The target is a DUF2513 domain-containing protein, or possibly one domain of it. The site is a pair of helical stretches and the loop between them, where nonpolar side chains lie among lysines and glutamines.

Target sequence: MKLDYDLIRSLLLMVEEDTDGYINLSVEYFCDKLRTRNHIQIRYHLKYLLDSHFIEGTYTRDAIMDITPLGRNYLDHIRNDTIWNKTKKKLQPLGTVPLTVISQVAASCISSKLGL

Starting minibinder: VDREVLERLLREAEEAVERYGKGTEFYELLKKALEVAERLVNEEGDERRNFERLRSYLRRLSRLLGRERASPDAFEIFRIFIEIAAYIFERLQ

Here is the predicted structure of the unmutated complex.
């Protein structure tokens, strides 16, 4: 299944806001919040984020527990809507790219916005 | 104005690639991307065809960057090419 980078951003924002390392969220919680999305797509992307160590938890125990430092670093680059939209526009010619490339391009957009 | 920015970016790319270590697939792709970027900035040849070639090289470079612990130097060069591609893409609109 192709990665949906908007969905990845939405899931990371939800994990950051709704967990604290002690409160568990089920996969169903994300499916209920993102009703316009396909549940198979949501499950796939949550597993991807777990396997990538962007979030902590266990898929088999249906427990999403926290965002990791790696996931937070990525999210911090792309959380601002203006930066996210500029990043997507710059990368539009390439289409699919690794998340590390996305965050680095976003870092460039942040610097340009601040006149740096 | 856009021409001056592209020429500056191209010179930055040339200097950075020259300093980058030879003998890797990443370096060979950078050289190919640089050749195509030069044609695009100088408005030589078929612009759309050359842009598609540049896009293809950048996709390959991005995959290599994602698989390996890319040095800061490797990503900086890649970012320069992304800026060039973004300017050319806007021109093609």

Every structure and outcome here comes from computational prediction, and none has been measured in an experiment.

At the start, the binder's helix 3 sets F51, R55, L58 and R59 against target P93 and L94, while helix 4 touches target residues from K90 to S108. Each round alters the parent, meaning the best design so far, and substituted positions always belong to the binder.

In round 1, the binder is changed by R to M at position 55, L to M at position 65 and F to L at position 75. The predicted consequence is impaired binding. In the parent, R55 hydrogen-bonds to the backbone of target P93, and L65 and F75 rest on target V101. A methionine side chain cannot donate that bond, but the variant has no reliable placement, so the cause stays open. The parent is kept.

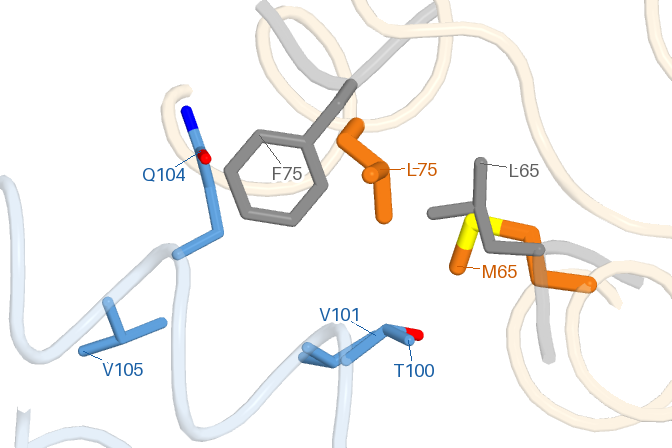
F to L at position 75 and L to M at position 65 near target V101 and Q104, with old side chains gray, new ones orange and target residues blue. In every panel, a dashed line is a polar contact in that particular model; only those that persist from model to model count as bonds in the text.

With R to I at position 63 and F to Y at position 75, predicted affinity decreases. Binder R63 only grazes target P98, whereas binder F75 lies against target V101 and Q104. The added hydroxyl may be awkward there, though the variant's pose is too uncertain to tell.

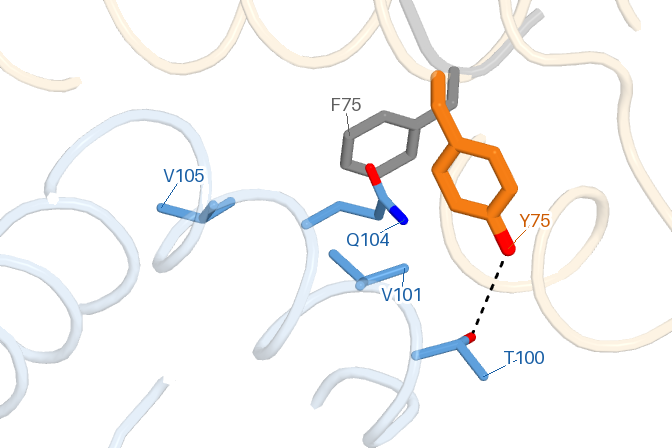
F to Y at position 75, beside target T100, V101, Q104 and V105.

When introduced together, F to W at position 51, R to Y at position 59 and E to W at position 83 leave modelled binding about the same. The ring at position 51 still meets target P93, but Y59 loses the arginine's hydrogen bond to the backbone of target L94. Binder W83 trades a salt bridge with target K90 for packing against K90, V105 and C109, and binder A86 settles against that lysine too. Gains and losses may cancel, and the parent stays.

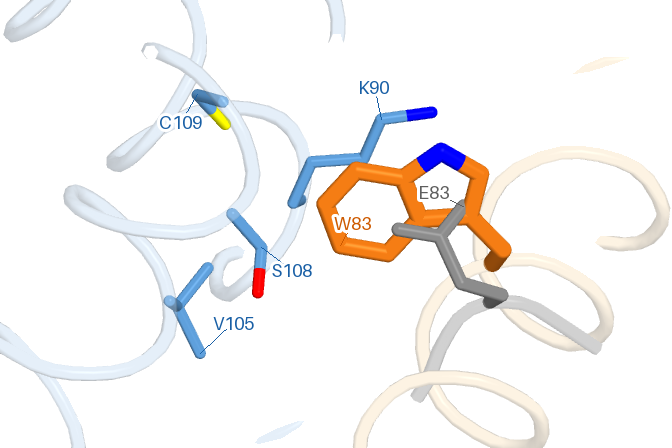
E to W at position 83, with target K90, V105, S108 and C109.

Round 4 tries F to I at position 78, I to F at position 82 and F to T at position 89; computed affinity falls relative to the parent. Binder F78 and I82 normally cover target L94, and binder F89 meets target Q92 and P93. Reshaping them all plausibly spoils the fit, but no dependable pose shows how.

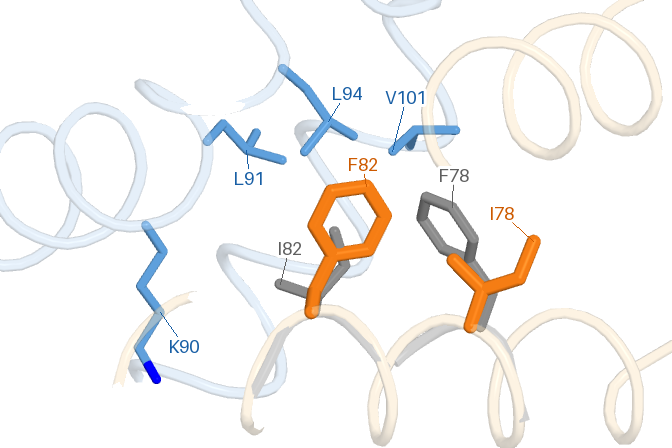
I to F at position 82 and F to I at position 78, overlaid on the parent's pose near target L91, L94 and V101.

The pairing of I to L at position 82 with A to V at position 86 is predicted to enhance affinity greatly. Where I82 met target L94, L82 also reaches target K90 and L91. Binder A86 hardly reached target K90, while V86 presses on both it and target P93. Binder F75 also gains target V105. The likely lesson is that different branching and a little more bulk fill the interface better, with the lysine's hydrocarbon stem offering a packing surface. Neither substitution is tested alone, and both enter the new parent.

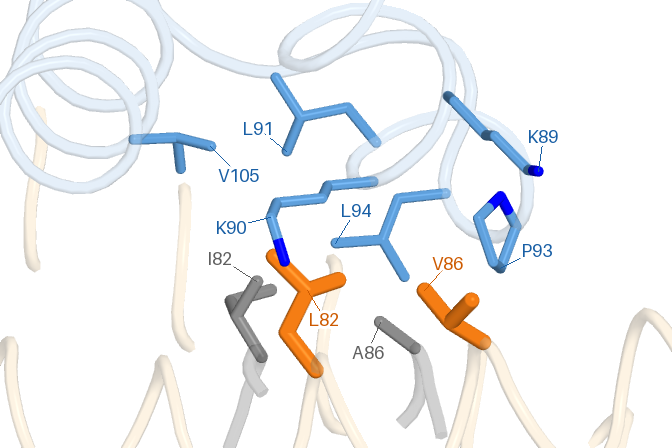
I to L at position 82 and A to V at position 86, with target K90, L91, P93 and L94.

Binding after R to G at position 59 and F to H at position 78 is expected to be much weaker. The parent's R59 hydrogen-bonds to the backbone of target L94, and its F78 lies on target L94 and V101. The variant cannot be placed reliably, but glycine removes a side chain and histidine brings polarity to a nonpolar patch, so either could hurt.

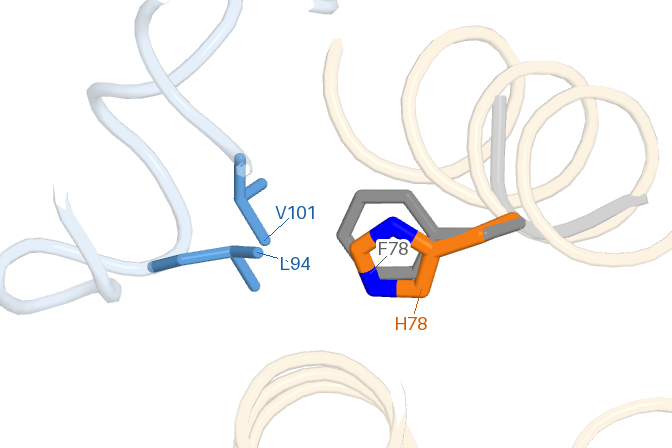
F to H at position 78, overlaid on the parent's pose beside target L94 and V101.

In round 7, the binder takes S to G at position 62 and E to F at position 90. What follows in the prediction is severe impairment, with no trustworthy pose. Binder S62 had touched target V97, and binder E90 had formed a salt bridge with target K89. Phenylalanine cannot keep that charge pair, and glycine may loosen helix 3.

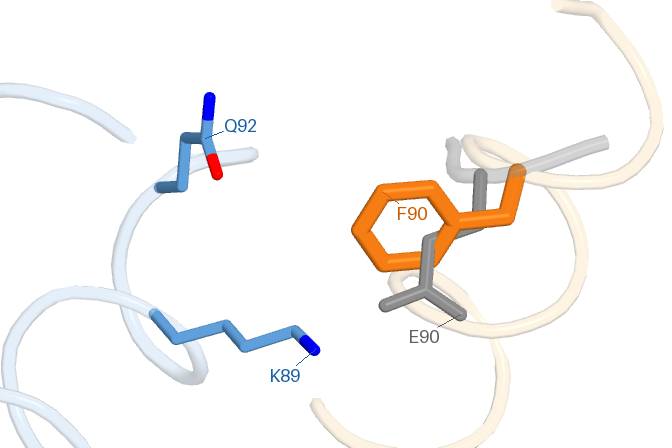
E to F at position 90, overlaid on the parent's pose near target K89 and Q92.

Given L to I at position 65 and F to L at position 89, affinity is expected to drop sharply. The parent's L65 only brushes target T100 and V101, while its F89 lies against target Q92 and P93. Aromatic rings often stack well on proline, so losing this one may matter, although the new contacts are unresolved.

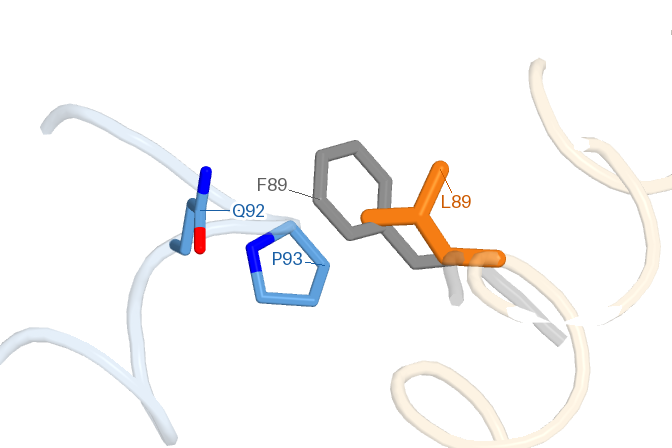
F to L at position 89, overlaid on the parent's pose with target Q92 and P93.

Introduced into the same parent, R to L at position 63 and L to F at position 82 greatly impair predicted binding. Binder R63 is peripheral, but L82 nestles among target K90, L91 and L94. No convincing pose emerges. Phenylalanine at position 82 has now appeared in two losing variants, which suggests, without isolating it, that the ring is too large.

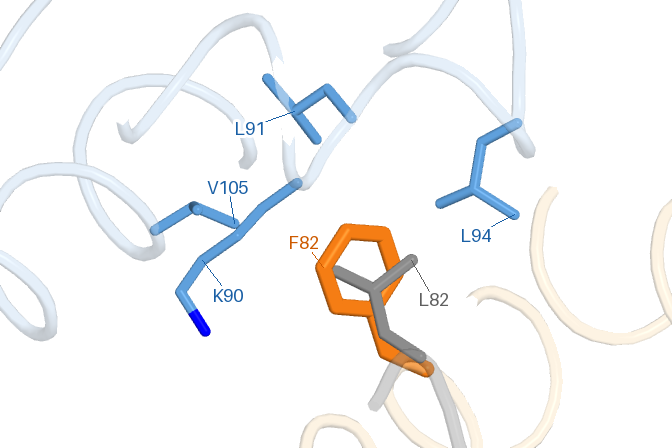
L to F at position 82, among target K90, L91, L94 and V105.

Round 10 brings F to H at position 75 and V to M at position 86; modelled affinity lies far below the parent's. Binder F75 had contacted target Q104 and V105, and binder V86 had fitted against target K90 and P93. A polar ring or an overlong side chain could be responsible, but the complex is too uncertain to decide.

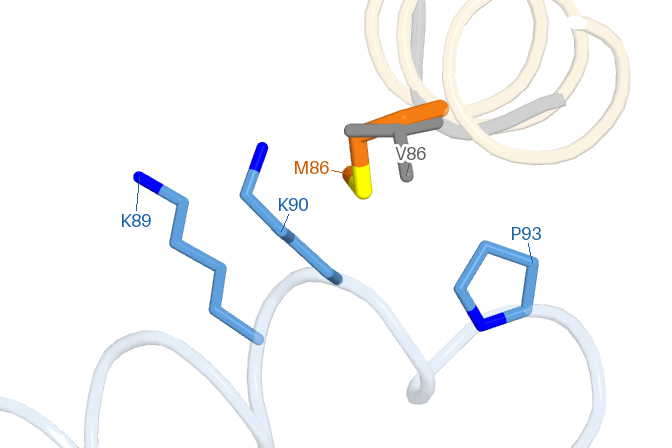
V to M at position 86, overlaid on the parent's pose near target K89, K90 and P93.

Combining L to Y at position 58, L to A at position 82 and E to K at position 90 is predicted to reduce affinity greatly. Both binder leucines had touched target L94, where tyrosine may crowd and alanine may leave a hollow. The new lysine would also face a like charge in target K89. These remain inferences, since the variant finds no clear placement.

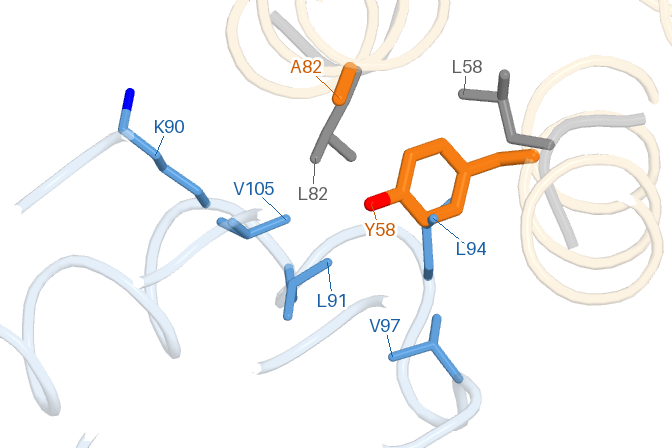
L to A at position 82 and L to Y at position 58, overlaid on the parent's pose with target K90, L91, L94 and V97.

Computed binding after F to Y at position 78 and E to D at position 90 is far weaker. Both look conservative, yet the pose becomes unreliable. Tyrosine may push a hydroxyl against target L94 and V101, and aspartate may be too short to keep the salt bridge to target K89.

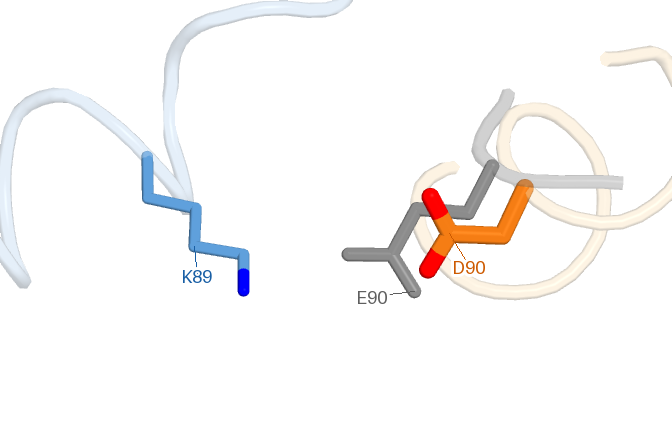
E to D at position 90, overlaid on the parent's pose beside target K89.

In round 13, the binder is changed by R to M at position 55 and F to M at position 89. A large loss of predicted binding follows. Binder M55 touches target P93 and L94 but gives up the backbone hydrogen bond, and binder M89 keeps target P93 while losing Q92. Other contacts shift: binder R59 gains a bond to the target P93 backbone and binder L65 and F75 gain target V101, while binder S62, F75 and V86 lose target V97, V105 and P93, respectively. The new arrangement seems a poorer fit.

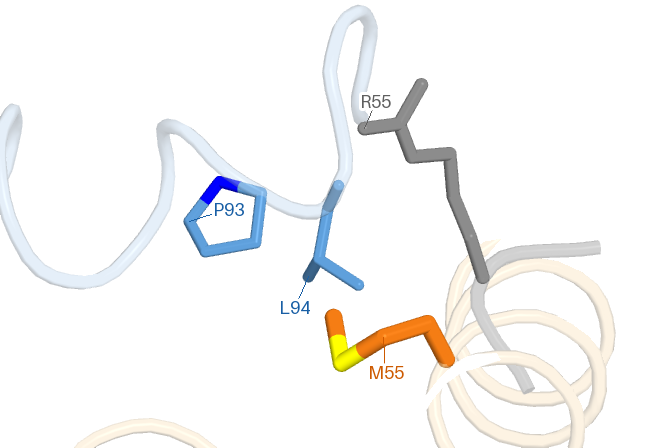
R to M at position 55, with target P93 and L94.

With K to A at position 31 and R to K at position 55, expected affinity decreases. Position 31, in helix 2, has no lasting target contact either way. Binder K55 keeps the charge and touches target P93, but lacks arginine's bond to its backbone, and binder R79 loses a hydrogen bond to target S108. Charge alone appears insufficient at position 55.

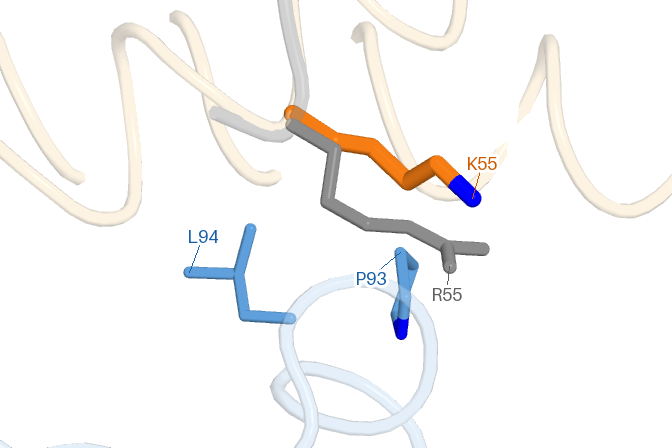
R to K at position 55, with target P93 and L94.

When introduced into the parent, E to R at position 28 and G to A at position 66 improve modelled binding. Position 28 makes no steady contact before or after. Binder G66 had only skimmed target P98, T100 and V101, whereas the methyl of A66 sits on that proline. Binder A85 also gains target P93, although the bond from binder R79 to target S108 goes. Alanine may both fill a gap and steady helix 3, but an indirect effect of position 28 is possible. Both substitutions are carried forward.

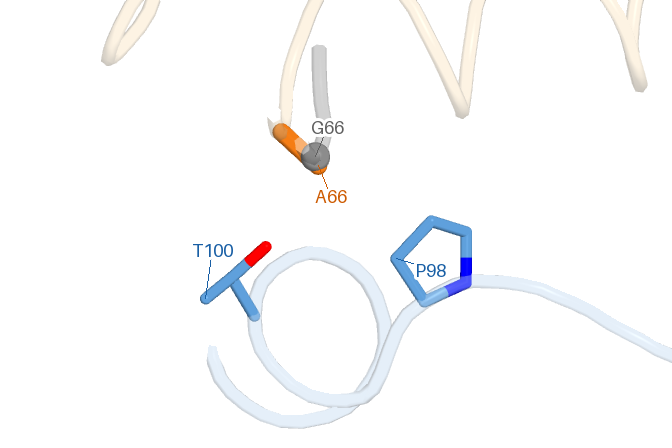
G to A at position 66, near target P98 and T100.

Predicted binding after D to M at position 2 and E to D at position 83 is about the same. Position 2, in a loop, does not engage the target in either form. Binder D83 makes a salt bridge with target K90 that this parent's E83 lacks, so the contacts do not explain the flat result. Neither substitution is kept from this round.

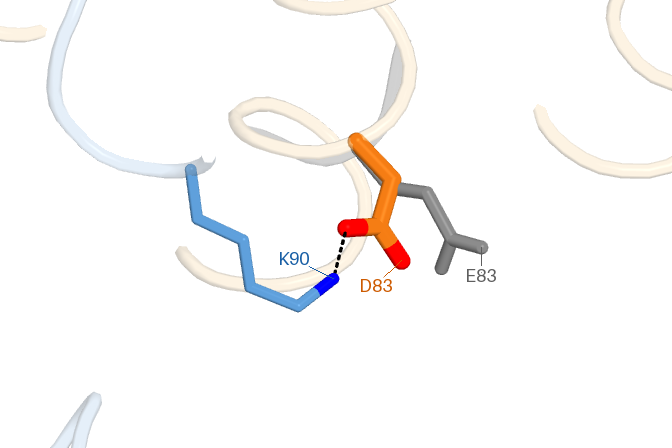
E to D at position 83, beside target K90.

The set of F to I at position 75, R to V at position 79 and E to D at position 83 is predicted to enhance affinity over the parent. Binder I75 keeps target Q104 but releases V105. Where R79 scarcely reached target S108, V79 lies against target K90 and V105, and binder D83 again pairs with the lysine. Binder F78 and L82 gain target V105, and binder V86 gains target K89. Since the salt bridge brought no evident benefit in round 16, closer packing along helix 4 is the likelier explanation, though no substitution is isolated. All three are kept.

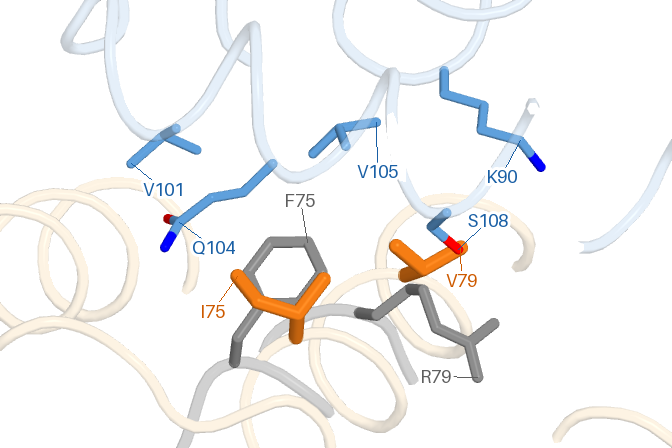
F to I at position 75 and R to V at position 79, with target K90, Q104, V105 and S108.

The best design overall carries R28, A66, I75, V79, L82, D83 and V86. It has a confidently modelled interface and is predicted to bind far better than the start.

Final sequence: VDREVLERLLREAEEAVERYGKGTEFYRLLKKALEVAERLVNEEGDERRNFERLRSYLRRLSRLLARERASPDAIEIFVIFLDIAVYIFERLQ

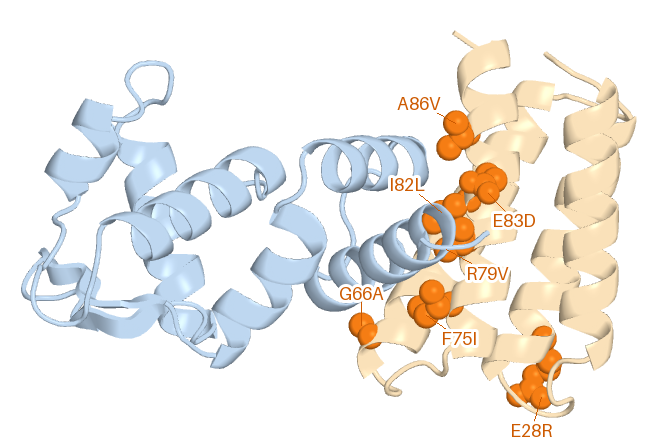
The whole final complex, with the target pale blue, the binder pale orange and side chains that differ from the start as orange spheres.

For this target, the predictions favor close nonpolar packing around its K90, P93, L94 and V105. On the binder, that means leucine at position 82, valines at 79 and 86, and retained L58, F78 and F89, with a small alanine at 66 against target P98. Position 75 can do without a ring, at least alongside V79 and D83.

The favored polar residues are binder R59, bonded to the target L94 backbone, and binder E90 and D83, paired with target K89 and K90, respectively, though D83 shows no clear benefit of its own. Arginine also remains preferred at position 55, even though it only packs in the final model. The predictions discourage a bulky ring at 82, polar rings at 78, glycine in place of helix 3 contacts, and replacing binder F89 or E90, with the caution that each of these was tried only alongside other substitutions.